Engineer: An arginine on a target helix, met by aspartates, a tyrosine and a leucine from our nanobody, marks this site on a BTB domain-containing protein from Lasiodiplodia.

The target sequence, possibly just one domain, is: MDGSFGPVIEGLQDDFCTGKYSDMRLVAGDGTVYHVHKVVLCHQSKFFENAMKEGRFMEGYENTIHLEDKDSQTVYAMLRYLYYHNFRFPSSCKNATDYIVFAINLWALGDEYQIDPLCGYVFETLKGQMAKISDVSLMRVLSNFPRIAHAAYDKLSYRGRPVKMLVVHLAKKNIFVLLDDENFIPLIQGLPEFAADLLALQAVSQCKNRRMITSTIVEEEKRSNNLPLRLQ

The starting nanobody is: EVQLQESGGGLVQAGGSLRLSCAASGSTISDYNMGWYRQAPGKQREVVAVIYDDGDTLYVDSVKGRFTISRDNAKNTVYLQMNSLKPEDTAVYYCNVEDGITFVTLEWGKGTLVTVSS

Computed backbone of the complex, before any changes:
Amino acid sequence: MDGSFGPVIEGLQDDFCTGKYSDMRLVAGDGTVYHVHKVVLCHQSKFFENAMKEGRFMEGYENTIHLEDKDSQTVYAMLRYLYYHNFRFPSSCKNATDYIVFAINLWALGDEYQIDPLCGYVFETLKGQMAKISDVSLMRVLSNFPRIAHAAYDKLSYRGRPVKMLVVHLAKKNIFVLLDDENFIPLIQGLPEFAADLLALQAVSQCKNRRMITSTIVEEEKRSNNLPLRLQ
Amino acid sequence: EVQLQESGGGLVQAGGSLRLSCAASGSTISDYNMGWYRQAPGKQREVVAVIYDDGDTLYVDSVKGRFTISRDNAKNTVYLQMNSLKPEDTAVYYCNVEDGITFVTLEWGKGTLVTVSS
Repeated sequence: MDGSFGPVIEGLQDDFCTGKYSDMRLVAGDGTVYHVHKVVLCHQSKFFENAMKEGRFMEGYENTIHLEDKDSQTVYAMLRYLYYHNFRFPSSCKNATDYIVFAINLWALGDEYQIDPLCGYVFETLKGQMAKISDVSLMRVLSNFPRIAHAAYDKLSYRGRPVKMLVVHLAKKNIFVLLDDENFIPLIQGLPEFAADLLALQAVSQCKNRRMITSTIVEEEKRSNNLPLRLQ
Repeated sequence: EVQLQESGGGLVQAGGSLRLSCAASGSTISDYNMGWYRQAPGKQREVVAVIYDDGDTLYVDSVKGRFTISRDNAKNTVYLQMNSLKPEDTAVYYCNVEDGITFVTLEWGKGTLVTVSS
């Protein structure tokens, strides 16, 4: 039943490209100006809805919101999501590490501007990338792991805990490779929340392993004790 | 579609050297990340050396200083120079090409056997 407004949606997407009918502006940290539409942004974001209602305009900048510390490529990806319900990685992303860090930054932007569907979309994209990454790209990702950990732990709130846990799971799966890297111990010393999350995940895994080992021993003991002299 | 053909495997004494080649056809390799993997009997295939589309290289610790990966774009070929070979280097060696957008494997070579005798 979705898509009943297909021609209207296509028209808004065209207007995003041209700026036709725009009634608000977003200004990124580098001064890039995006001419956008209240109807698209405010219906999808309580943050933008409240900003337009409260008259949070700068002096002389009616209907303008400054995103002072926000990179223009990340802002563009957010805007593309609002108009298309997808996004593309920018051309500045050259390798798997760039893609992971960009996705984390986009998740953070979606959370800050209260676009929960964007956060969900980005999370599933990131999860899928990490699950399918080849060993070739994984080697480079692991050699640059501090960059990924800092992206998650320096920027994400508690709401970003599912994203943080993707990073922790990556570290746990590859812990011996990371421990051989001279930069890993300084990383966990500098990010105590990451260190605590990693420790907690290791502890849970060890508890599961102990249960499996105990169950195997009990089964073997039952087999030895319960099997009559006709052991199979 | 990319197709990969390895060559250069064989029997060599410990301390010796071999050079593996992976000739690619169907696409230009300069835009791809490429790697060498190996699989010893009864073990899982493991990555050994990687060359990225920007020319950067990475190696697993067990081969650092002994193995060198390189690329000749004119011949559309990736090489693995293996020096100071050890019996534990005995394996089937595979080359691999990775999609530069999704970072998943696009194609595997057929493999070439390297045997290092003591």

Analyst: That nanobody is our first reference. All structures and binding effects here are computed, and none has been checked by experiment.

Engineer: In the binder's CDR2, Tyr52 lies against that arginine, target Arg140, and against Val136, hydrogen bonding to their backbone. What does Tyr52→Asp do?

Analyst: The mutant ranks far worse, with no reliable binding pose. Aspartate's charge could suit an arginine, but it is probably too short to replace the ring and its hydroxyl.

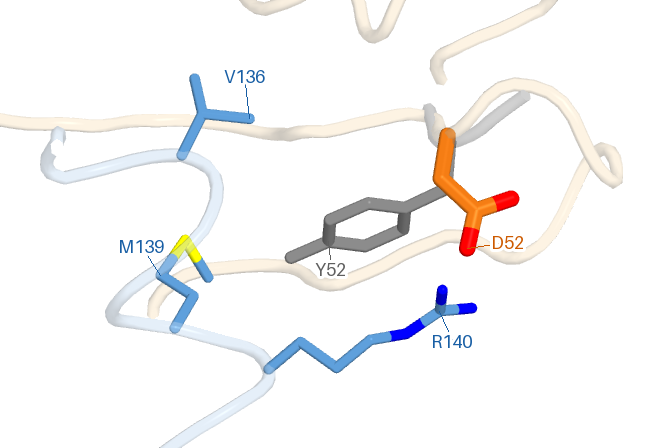
Tyr52→Asp is overlaid on the reference pose, with the old side chain gray, the new one orange, and target Val136, Met139 and Arg140 blue. Here and below, any dashes link polar atoms that lie close in one sampled model; some don't hold up in repeat predictions, and the text doesn't count them.

Engineer: Nearby, binder Asp54 forms a salt bridge with target Arg140. How about Asp54→Gln?

Analyst: It is predicted to bind much worse, and its placement is uncertain. Glutamine can still hydrogen bond, so the missing negative charge is the likely cause.

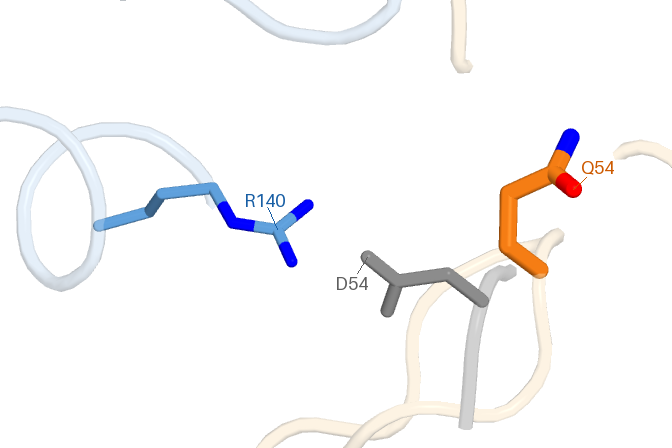
Asp54→Gln is shown beside target Arg140.

Engineer: Glu98 in CDR3 hydrogen bonds to target Ser134 and Ser137, including the latter's backbone, and touches Val136. What happens with Glu98→Tyr?

Analyst: It comes out far behind in the prediction, without a trustworthy pose. A bulky phenol presumably cannot accept hydrogen bonds where the carboxylate does.

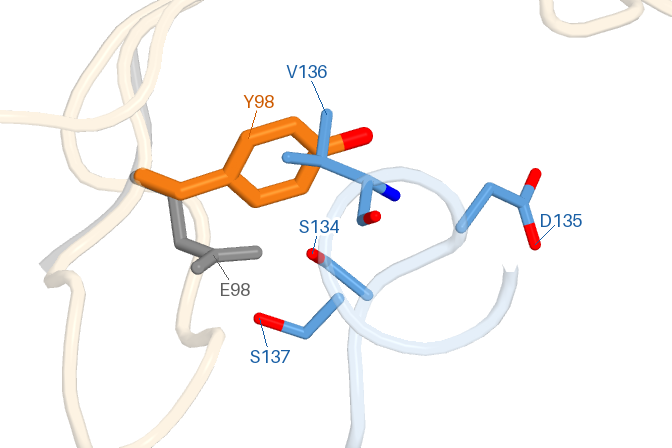
Glu98→Tyr is superimposed on the reference pose near target Ser134, Asp135, Val136 and Ser137.

Engineer: Back at the binder tyrosine on target Val136 and Arg140, how does Tyr52→Leu fare?

Analyst: The mutation is predicted to be strongly deleterious. No clear docking emerges, which suggests that a branched hydrophobe cannot stand in for a flat ring with a polar tip.

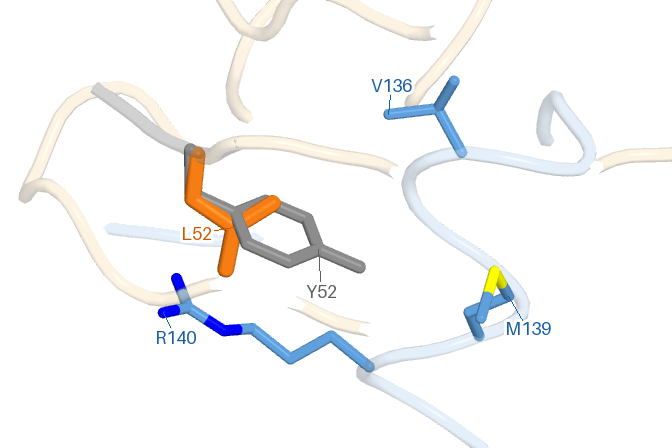
Tyr52→Leu is laid onto the reference pose beside target Val136, Met139 and Arg140.

Engineer: And Tyr52→Phe, which keeps the ring but drops the hydroxyl that bonds to the target backbone?

Analyst: It ranks far worse too, and cannot be placed with confidence. Since only the hydroxyl differs, its hydrogen bonding appears central to this position.

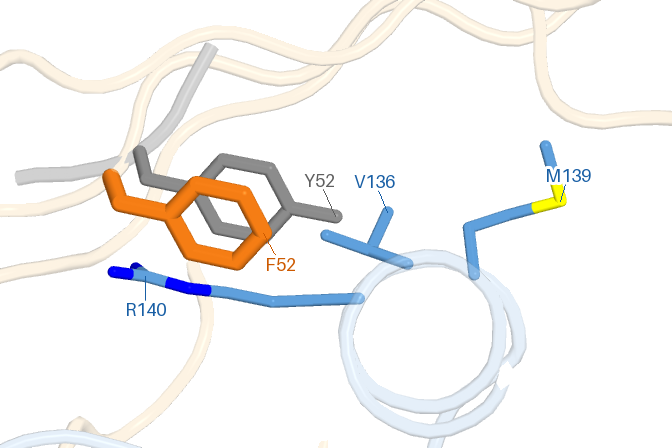
Tyr52→Phe appears with target Val136, Met139 and Arg140.

Engineer: Val104 in CDR3 rests against target Lys132. What about Val104→Glu?

Analyst: The modelled interface improves, and this mutant becomes the reference. Glu104 still rests against the lysine. Opposite charges may help, although no salt bridge is seen.

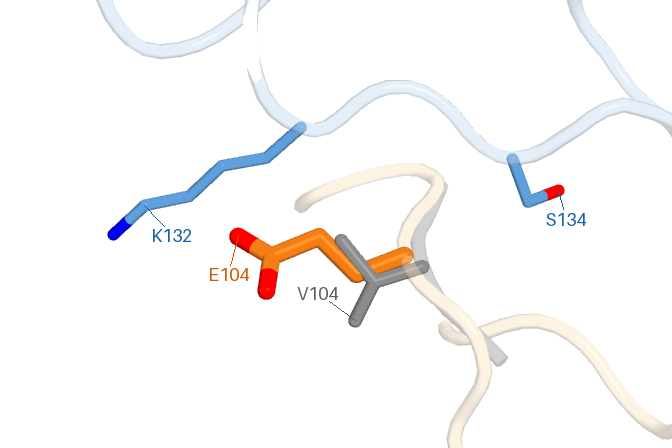
Val104→Glu is drawn with target Lys132 and Ser134.

Engineer: Its neighbor Phe103 nestles against target Asn95, Ala96, Tyr99 and Ser137, and bonds backbone to backbone with Ser134. What follows from Phe103→Leu?

Analyst: Predicted binding is much worse than for the new reference, and the pose is unresolved. Leucine probably covers too little of the surface under the ring.

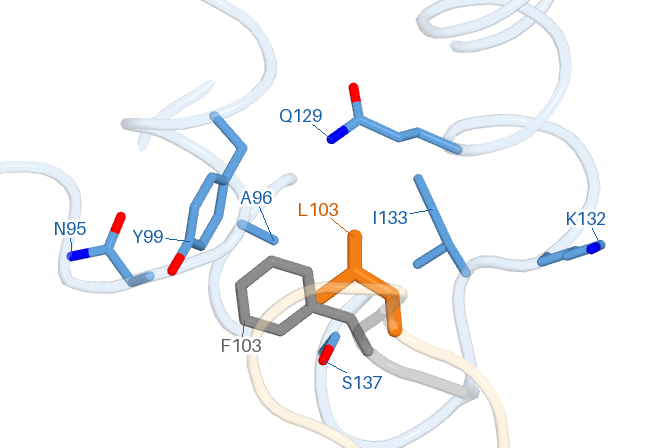
Phe103→Leu is shown among target residues including Asn95, Ala96, Tyr99 and Ser137.

Engineer: Leu58 in CDR2 contacts target Met139 and Arg140. How does Leu58→Trp compare?

Analyst: It falls far behind in the prediction, with no dependable pose. The large, rigid indole may not fit a space that suits leucine.

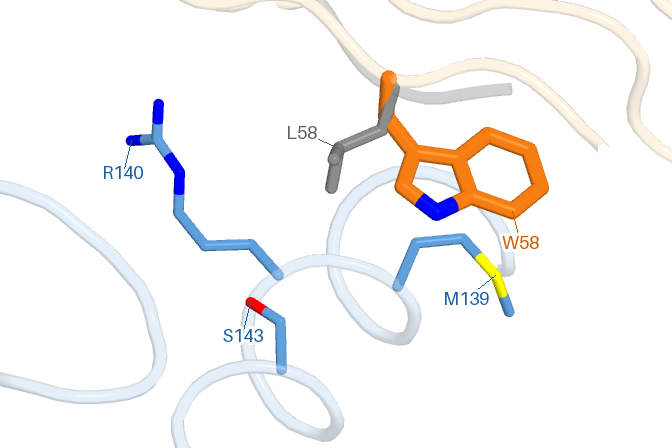
Leu58→Trp appears beside target Met139, Arg140 and Ser143.

Engineer: Ile101 in CDR3 only grazes target Tyr99. What does Ile101→Thr do?

Analyst: This mutant ranks better, so the reference now carries Val104→Glu + Ile101→Thr. The smaller, more polar threonine also just brushes Tyr99, so the contacts do not explain the gain.

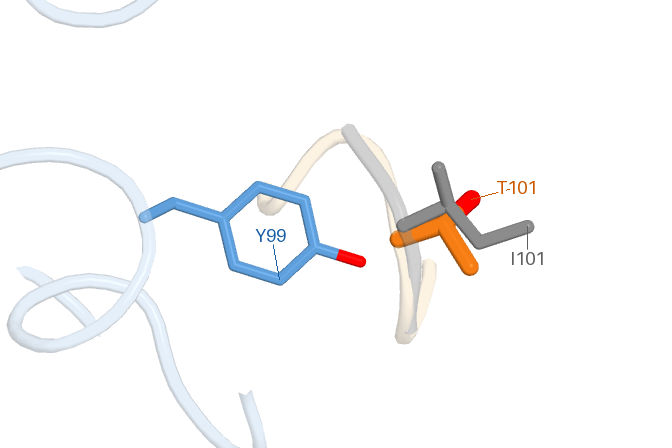
Ile101→Thr is drawn with target Tyr99.

Engineer: In this reference, binder Glu98 hydrogen bonds to target Ser134 and Ser137 and lies against Val136 and Ser137. What about Glu98→Leu?

Analyst: It is predicted to be highly deleterious, leaving no convincing pose. Leucine's side chain cannot hydrogen bond, which likely leaves the serines without their partner.

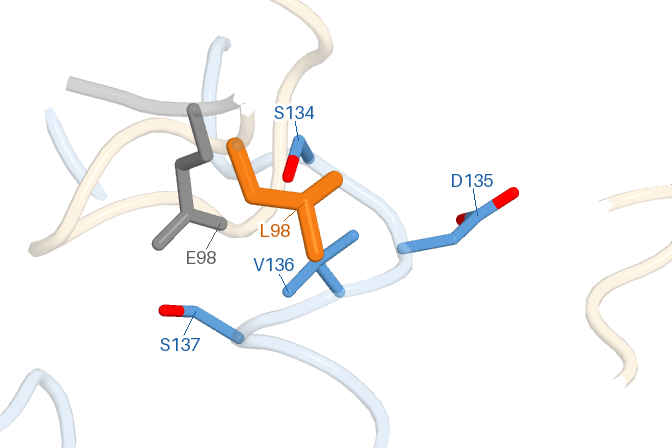
Glu98→Leu is overlaid on the reference pose near target Ser134, Asp135, Val136 and Ser137.

Engineer: Thr105 in CDR3 makes marginal contact with target Ser134. How does Thr105→Ser turn out?

Analyst: The mutation is predicted to be roughly neutral and is not kept. Serine's contact is just as faint, so the lost methyl group seems to contribute little.

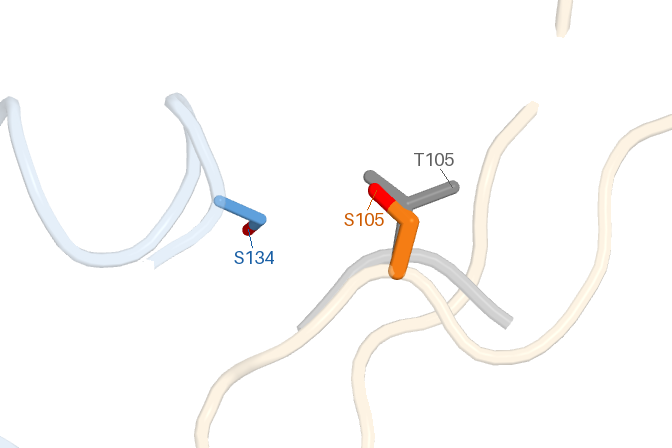
Thr105→Ser is shown near target Ser134.

Engineer: What of Tyr52→Glu, putting a longer acid than aspartate where the ring meets target Val136 and Arg140?

Analyst: It is predicted to bind far worse, with no settled pose. With aspartate, leucine and phenylalanine also behind, I infer that this position needs ring and hydroxyl together.

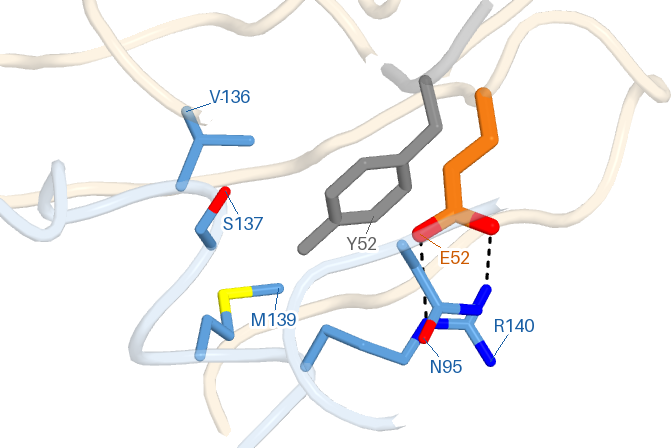
Tyr52→Glu appears among target residues including Val136, Met139 and Arg140.

Engineer: Returning to the binder leucine on target Met139 and Arg140, what does Leu58→Phe give?

Analyst: The modelled interface deteriorates sharply. Phenylalanine touches target Arg140 and Ser143 but loses Met139. Taken with tryptophan, this suggests that aromatic rings fit here less well than a branched aliphatic chain.

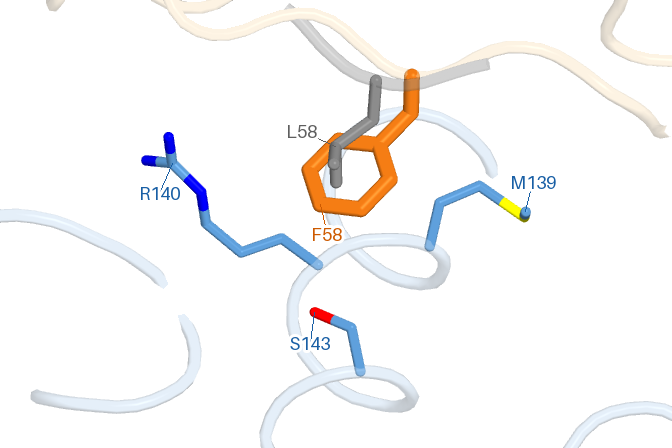
Leu58→Phe is drawn with target Met139, Arg140 and Ser143.

Engineer: Asp56 in CDR2 also makes a salt bridge to target Arg140. What happens with Asp56→Arg?

Analyst: The mutant ranks much worse and has no reliable placement. Reversing the charge removes the bridging acid and probably repels the target arginine.

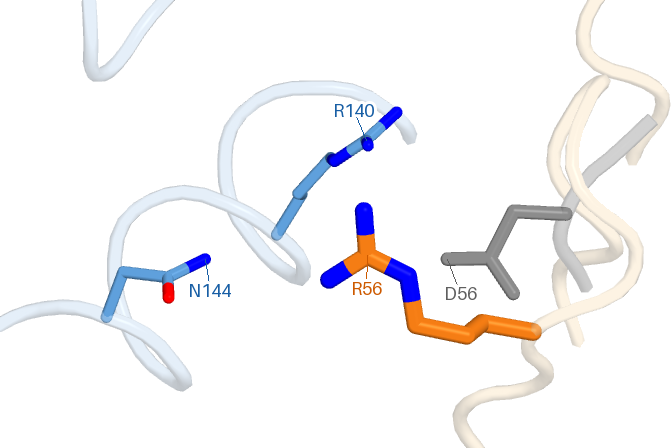
Asp56→Arg is shown beside target Arg140 and Asn144.

Engineer: How about Glu98→Ile, at the glutamate that bonds to target Ser134 and Ser137?

Analyst: The prediction puts it far behind, with its docking uncertain. Like tyrosine and leucine, isoleucine lacks the carboxylate, the likeliest common explanation.

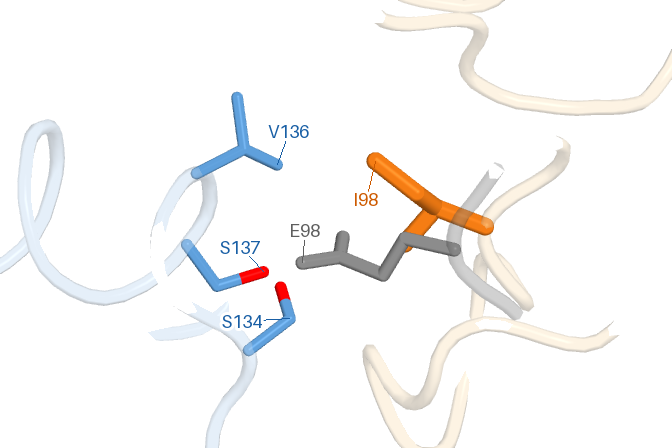
Glu98→Ile appears with target Ser134, Val136 and Ser137.

Engineer: And Phe103→Ser, at the ring lying on target Asn95, Ala96, Tyr99 and Ser137?

Analyst: Binding is predicted to be much worse, and no credible pose emerges. Serine, like leucine, could in principle keep the backbone hydrogen bond, so lost ring packing is the probable cause.

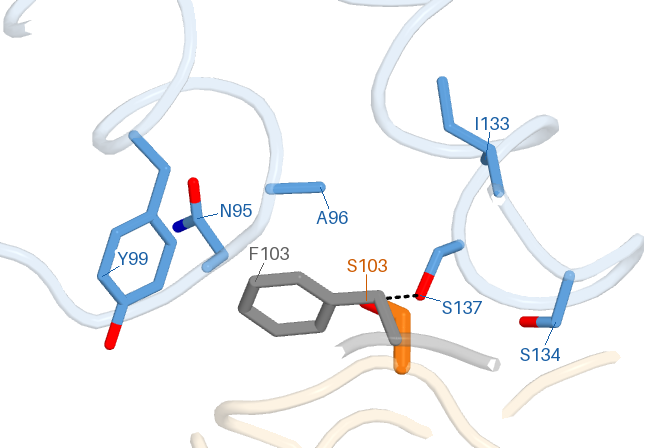
Phe103→Ser is shown among target residues including Asn95, Ala96, Tyr99 and Ser137.

Engineer: Which design is best overall?

Analyst: Val104→Glu + Ile101→Thr, which ranks far better than the starting nanobody and has a confidently predicted interface.

Its sequence is: EVQLQESGGGLVQAGGSLRLSCAASGSTISDYNMGWYRQAPGKQREVVAVIYDDGDTLYVDSVKGRFTISRDNAKNTVYLQMNSLKPEDTAVYYCNVEDGTTFETLEWGKGTLVTVSS

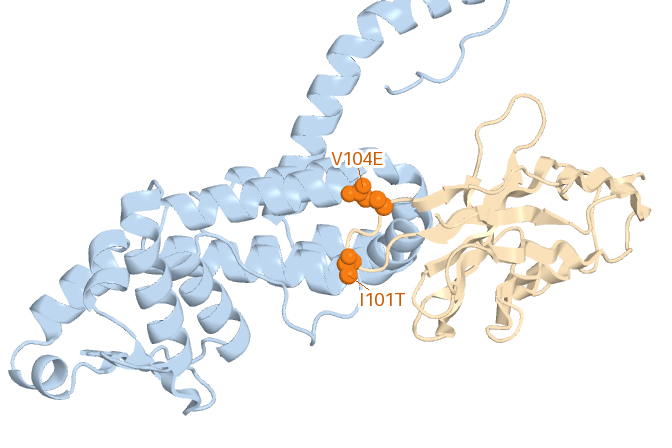
The final complex shows the target in pale blue and the binder in pale orange, with the Val104→Glu + Ile101→Thr side chains as orange spheres.

Engineer: So what does this target want from a binder?

Analyst: The predictions favor surrounding target Arg140 with acids at binder positions 54 and 56, a tyrosine at 52 that bonds to the target backbone, and a leucine at 58 that also reaches Met139. Binder Tyr37, Val47 and Val50 cover the patch formed by target Asp135, Val136 and Met139, though no mutant probes them.

In CDR3, they favor glutamate at 98 for target Ser134 and Ser137, and phenylalanine at 103 for the surface around target Tyr99. Glutamate is preferred to valine at binder position 104, beside target Lys132, and threonine to isoleucine at binder position 101, while 105 accepts threonine or serine.

On the binder, the predictions argue against neutralizing Asp54, reversing the charge of Asp56, removing the Tyr52 hydroxyl, making position 98 hydrophobic or aromatic, shrinking Phe103, or placing an aromatic ring at 58.